# Editing a nanobody against a metallo-beta-lactamase domain protein

The target is a bacterial protein containing a metallo-beta-lactamase domain, and the binder is a nanobody. Residues are numbered sequentially along each chain, not by an antibody scheme.

Target sequence: MEGHDLVIIDAGHTDTAVSTCLYVPSAGLLVGGDVVYNGIHVYLGETDLRTRRDWIETLDRIESLSPTAVVAGHKKPDNQDAPGIIAETRQYLRDFDELNRSTSTAHELYEAMLARHPDRANPGSLWEASNAVKKQP

Starting nanobody: DVQLVESGGGLVQPGGSLRLSCAASESLRGINVLAWYRQGPGEQRELVAVIVLSGLTLYADSVKGRFTISRDNAKNMVYLLMSNLRPEDTAVYYCNRLGGGPWGQGTQVTVSS

The site on the target combines largely hydrophobic strand residues (T20, L22, V24, L29, V31, V71, A72) with loop residues such as L6, G33, D34 and G73 to K75. Every structure and binding effect described here is computed, and none is measured. Each mutant is made from, and compared with, the best design so far, called the parent.

## V33A, L58I and G101T

Binder V33 in CDR1 rests on target V31, L58 in CDR2 meets target L6 and V24, and G101 in CDR3 has no steady partner. What do V33A, L58I and G101T do?

The mutant is predicted to bind far worse, and it cannot be placed reliably on the target. Alanine may leave a gap over target V31, though any of the edits could be responsible.

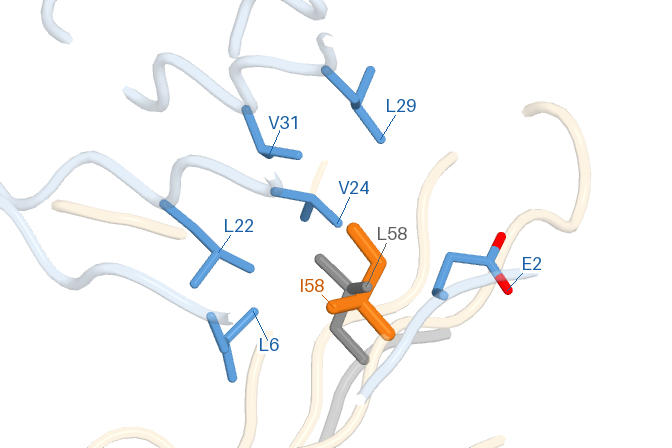
Binder L58I is shown near target L6, L22 and V24, with the old side chain gray, the new one orange and target residues blue. Here and below, any dashes link polar atoms that lie close in one sampled model; the discussion ignores those that don't recur across predictions.

## N32R, L98I and G99T

Binder N32 hydrogen-bonds to the backbone of target A72 and G73 and lies against G73 and K75. Binder L98 covers target L22, V31 and G33, while binder G99 shares a backbone hydrogen bond with target S19. How do N32R, L98I and G99T fare?

Predicted binding is far worse, with no trustworthy arrangement of the complex. Isoleucine and threonine branch close to the backbone and may distort CDR3, and arginine could repel target K75.

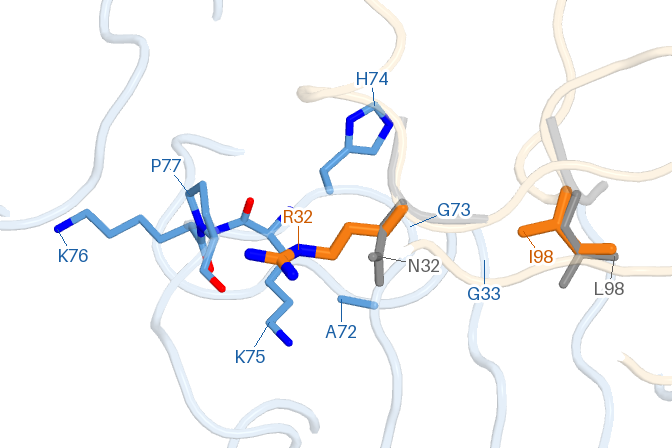
Binder N32R and L98I are overlaid on the parent's pose near target G33, G73 and K75.

## N32Y, V50T and L58F

Binder N32 holds the target backbone at A72 and G73, V50 touches target L22, and L58 touches target L6 and V24. What follows from N32Y, V50T and L58F?

This combination is predicted to bind far worse, and its placement is uncertain. The new rings may be too bulky, while threonine brings a hydroxyl to a hydrophobic contact.

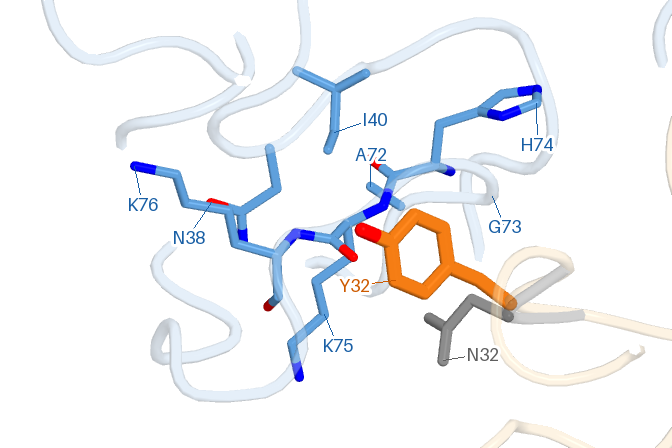
Binder N32Y is overlaid on the parent's pose beside target A72, G73 and K75.

## N32I, V33I and L98F

Binder N32 bonds to the target backbone, V33 meets target V31, and L98 lies on target L22, V31 and G33. What is the effect of N32I, V33I and L98F?

The mutant is predicted to bind better and becomes the parent. I32 loses the hydrogen bonds but stays against target G73 and K75, I33 extends to target V71 and G73, and F98 adds target T20. Fuller hydrophobic packing probably outweighs the losses, which include binder V52's contact with target V71 and binder L58's with target L6.

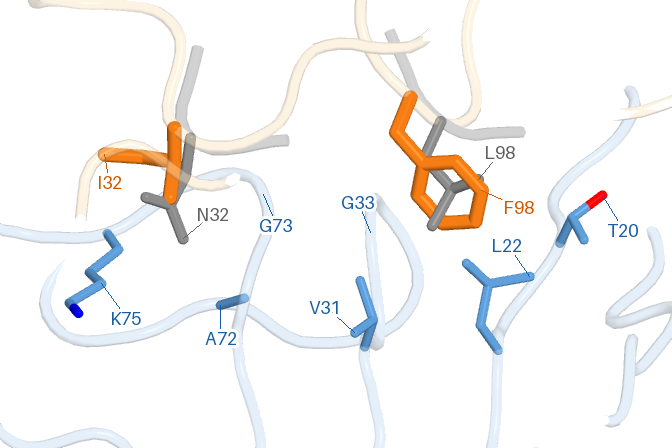
Binder L98F and N32I appear with target T20, L22, V31, G73 and K75.

## I32K, Y59M and F98H

Binder I32 sits against target G73 and K75, Y59 grazes target L6, and F98 covers target T20, L22, V31 and G33. How does the design respond to I32K, Y59M and F98H?

It is predicted to bind far worse, and no dependable complex emerges. Lysine may repel target K75, and histidine is probably too polar for the strand surface.

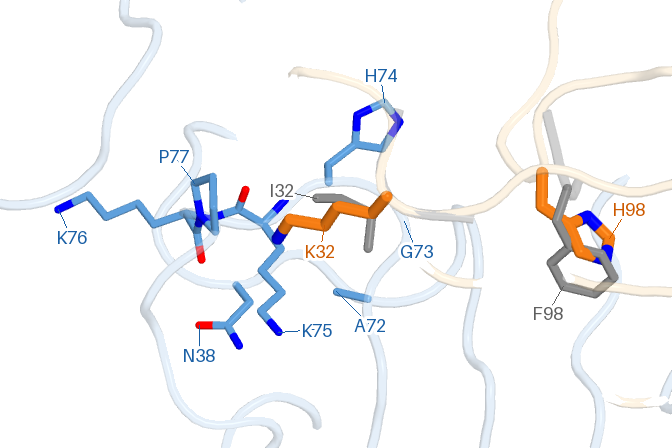
Binder F98H and I32K are overlaid on the parent's pose, with target G73, H74 and K75.

## I32D, I33V and F98N

Binder I32 and I33 together cover target V31, V71, G73 and K75, beside F98's patch around target L22. What happens with I32D, I33V and F98N?

Far worse binding is predicted, with no clear position on the target. Each edit removes hydrophobic surface, and burying aspartate or asparagine is likely to be costly.

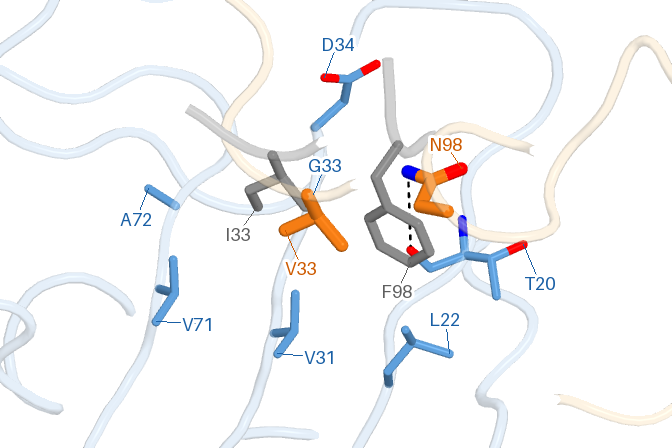
Binder F98N and I33V are shown with target T20, L22, V31 and V71.

## L53M and L56W

In CDR2, binder L53 only brushes target P77, and L56 only brushes target L29. Do L53M and L56W make a difference?

They do: the mutant is predicted to bind far worse and has no reliable placement. Tryptophan may be too large here, but such light original contacts explain little.

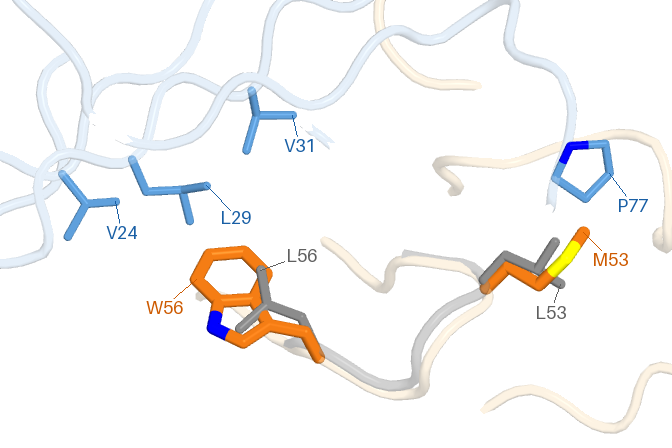
Binder L56W and L53M are overlaid on the parent's pose near target L29 and P77.

## I33L and L53A

Binder I33 touches target V31, V71 and G73, while L53 skims target P77. What comes of I33L and L53A?

This pair is predicted to bind worse. L33 keeps target V31 and G73 but loses V71, and A53 has no lasting contact. Isoleucine's shape may reach target V71 better, although the alanine could also contribute.

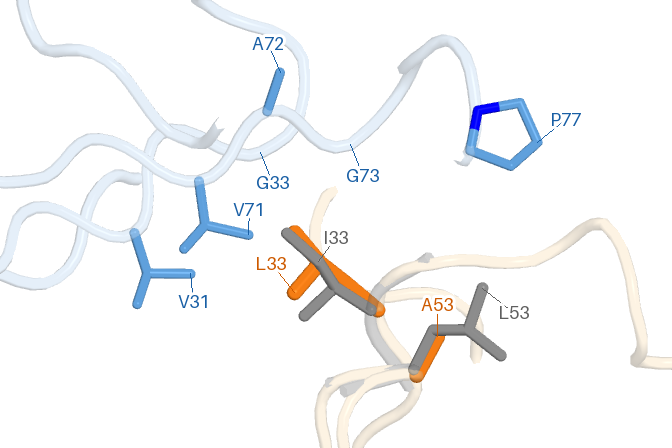
Binder I33L and L53A appear with target V31, V71, G73 and P77.

## V50G, R97G and G99R

Binder V50 rests on target L22, R97 forms a salt bridge with target D34, and G99 grazes target V18 and D34. How do V50G, R97G and G99R compare with the parent?

The mutant is predicted to bind far worse, without a convincing complex. The new glycines remove a packing group and the salt bridge, and arginine at binder position 99 apparently cannot compensate.

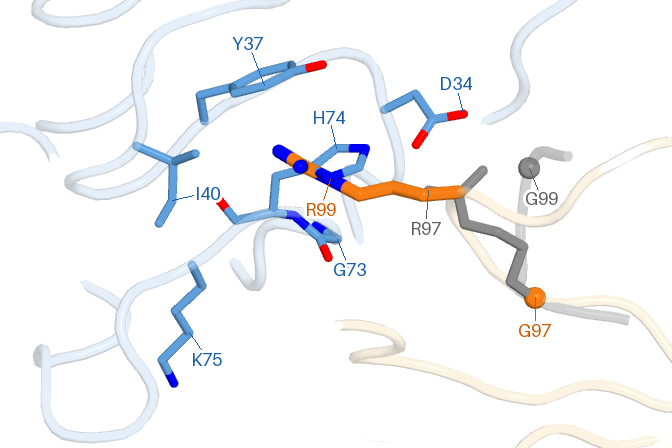
Binder G99R and R97G are overlaid on the parent's pose near target D34, Y37 and H74.

## I32S and G100S

Binder I32 lies against target G73 and K75, and G100 has no steady partner. What do I32S and G100S change?

Predicted binding is about the same, so the parent stays. S32 keeps those contacts and hydrogen-bonds to the backbone of target A72, while S100 brushes target T16, V18 and D34. Binder V52 and L53 settle onto target V71 and P77, but binder K64 loses its hydrogen bond to the backbone of target H4. These shifts and the smaller side chain at 32 may roughly cancel.

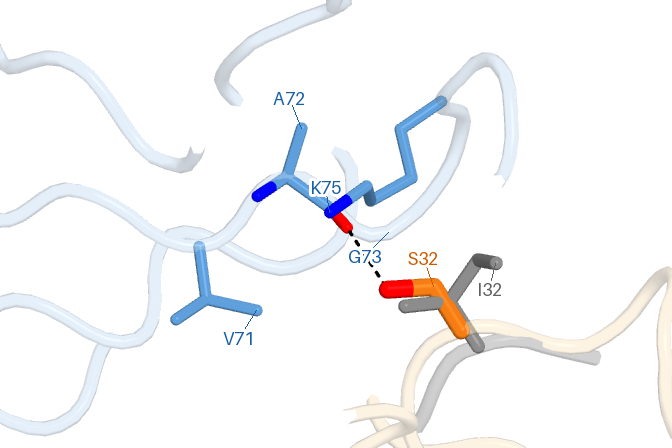
Binder I32S is shown beside target V71, A72, G73 and K75.

## I33V, L58I and R97Y

Binder I33 meets target V31, V71 and G73, L58 meets target V24, and R97 pairs with target D34. Where do I33V, L58I and R97Y lead?

The result is predicted to bind far worse, and its position is unresolved. Tyrosine cannot supply the salt bridge, and valine probably covers less of the target.

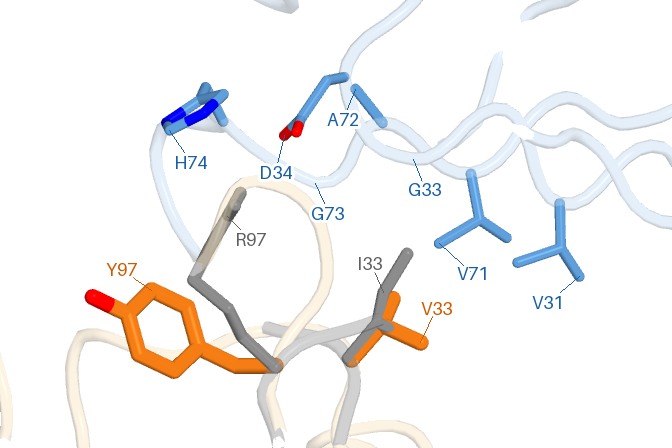
Binder I33V and R97Y are overlaid on the parent's pose near target V31, D34 and V71.

## L53S and F98L

Binder L53 grazes target P77, and F98 spans target T20, L22, V31 and G33. What is expected of L53S with F98L?

The mutant is predicted to bind worse, and the nanobody shifts. S53 has no steady contact, and L98 lies on target I8, T20 and L22. Binder L47 and V52 find new partners, but I32 loses target K75 and I33 loses target V71 and G73. The phenyl ring may therefore help hold the orientation that seats CDR1.

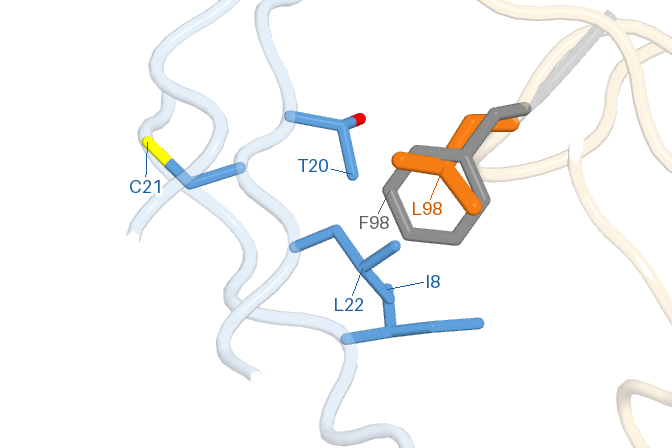
Binder F98L is shown near target I8, T20 and L22, with the parent overlaid on the mutant's pose.

## R29L and G30L

Binder R29 and G30 lie in CDR1, with no steady hold on the target. What do R29L and G30L do?

The mutant is predicted to bind better, and both edits carry forward. Neither leucine makes a lasting target contact, so contacts do not explain the gain. An effect on the loop's shape is possible.

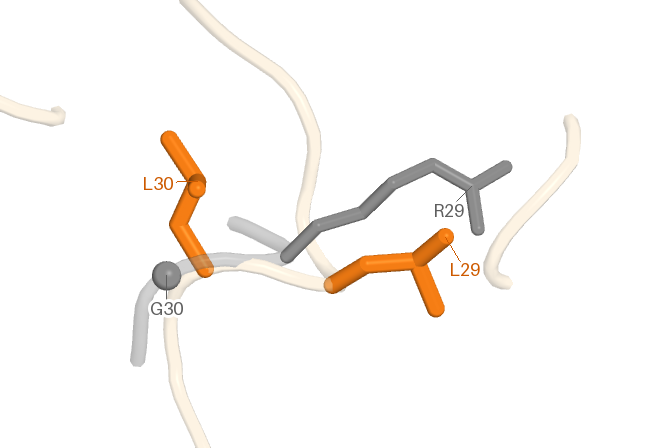
Binder R29L and G30L are shown with no target residue near enough to draw.

## I32L, L56V and L58V

In this parent, binder I32 touches target G73 and K75, L56 rests on target L29, and L58 rests on target V24. How do I32L, L56V and L58V fare?

Although all remain hydrophobic, the mutant is predicted to bind far worse and cannot be positioned with confidence. The shorter valines may fall short of the strands, and branching may matter at binder position 32.

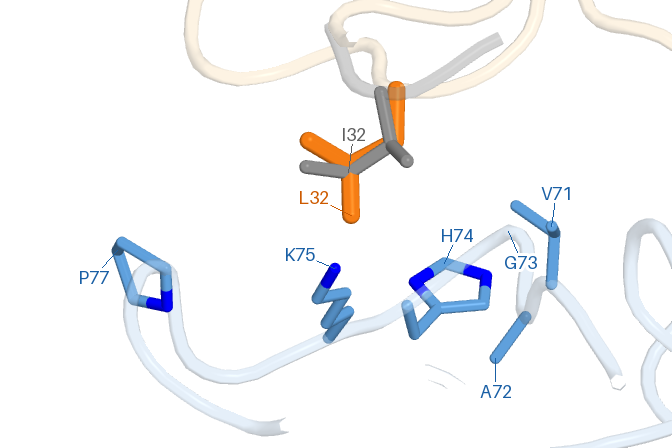
Binder I32L appears beside target A72, G73 and K75.

## L53R and L58I

Binder L53 now has no steady partner, while L58 touches target V24. What follows from L53R and L58I?

Binding is predicted to be far worse. Yet I58 contacts target L6, L22 and V24, so lost packing there is no explanation. R53 brushes target K75 and P77 and may be repelled by the lysine, though isoleucine's branching could also be at fault.

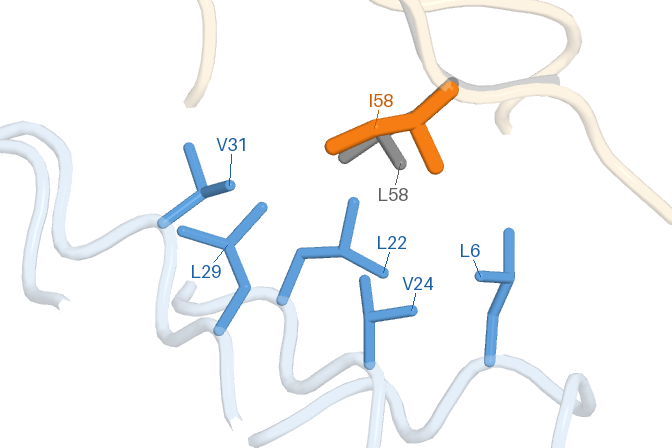
Binder L58I is shown with target L6, L22 and V24.

## F98W and G99Y

Binder F98 covers target T20, L22, V31 and G33, and G99 skims target D34. What happens with F98W and G99Y?

This mutant is predicted to bind far worse, and no credible complex forms. The larger rings may overcrowd the space between CDR3 and the target.

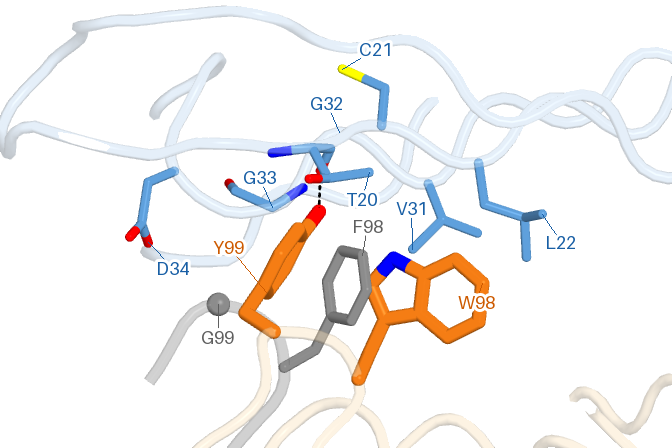
Binder F98W and G99Y appear with target T20, L22, V31 and D34.

## L28I, L56I and Y59T

Binder L28 has no steady contact, L56 lies on target L29, and Y59 lies on target M1. What is the effect of L28I, L56I and Y59T?

Better binding is predicted, making this the new parent. I28 still lacks a partner, I56 keeps target L29, and T59 only grazes target L6. Binder V50 and L58 both gain contact with target L22, suggesting that the edits together let CDR2 sit more snugly.

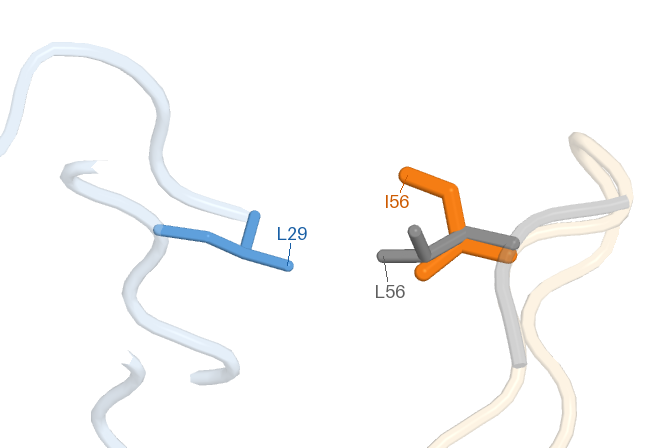
Binder L56I is shown beside target L29.

## T59I and G99M

Binder T59 lightly touches target L6, as G99 does target D34. How does the design respond to T59I and G99M?

It is predicted to bind far worse. I59 has no steady contact, and although M99 reaches target S19 and T20, binder V50 loses target L22 and binder R97 loses a hydrogen bond to target H74. Making room for methionine may displace more useful contacts.

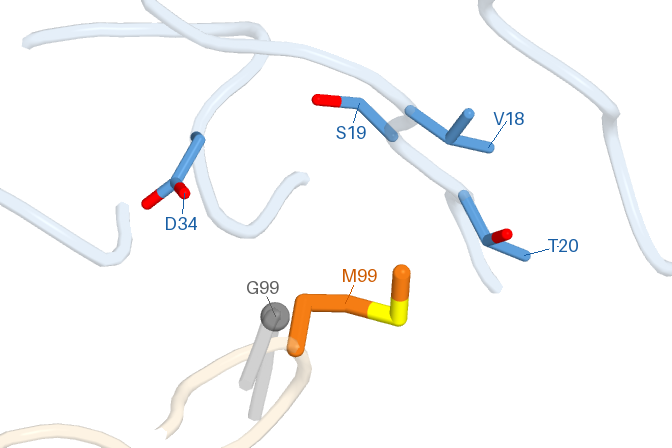
Binder G99M appears with target V18, S19, T20 and D34.

## The resulting design and what the target wants

The best design carries L28I, R29L, G30L, N32I, V33I, L56I, Y59T and L98F, and is predicted to bind far better than the starting nanobody, with a confidently modelled interface.

Final sequence: DVQLVESGGGLVQPGGSLRLSCAASESILLIIILAWYRQGPGEQRELVAVIVLSGITLTADSVKGRFTISRDNAKNMVYLLMSNLRPEDTAVYYCNRFGGGPWGQGTQVTVSS

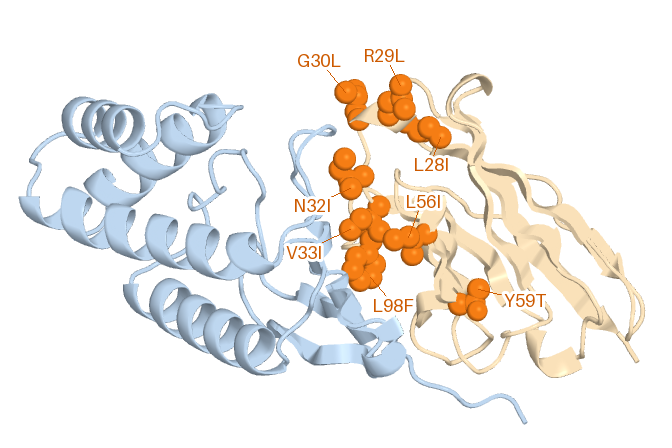
The whole complex shows the target in pale blue and the binder in pale orange, with side chains that differ from the start as orange spheres.

The predictions favor a closely fitted hydrophobic face over the target's strands. Binder F98 covers target T20, L22, V31 and G33, and I33 bridges target V31, V71 and G73. Around them, binder L47, V50 and L58 converge on target L22, V52 meets target V71, and I56 meets target L29. Binder R97 supplies a positive partner for target D34 and a hydrogen bond to target H74. Against target G73 and K75, binder position 32 accepts isoleucine or a small hydrogen-bonding serine.

The predictions disfavor a charge at binder position 32, a polar or differently sized replacement for F98, any side chain at 99, and replacing L53, L58 or R97. Because the edits come in groups, these warnings reflect patterns across mutants rather than isolated effects. Side-chain shape appears to matter alongside hydrophobicity, and a new contact may cost more than it adds if it disturbs the central ones.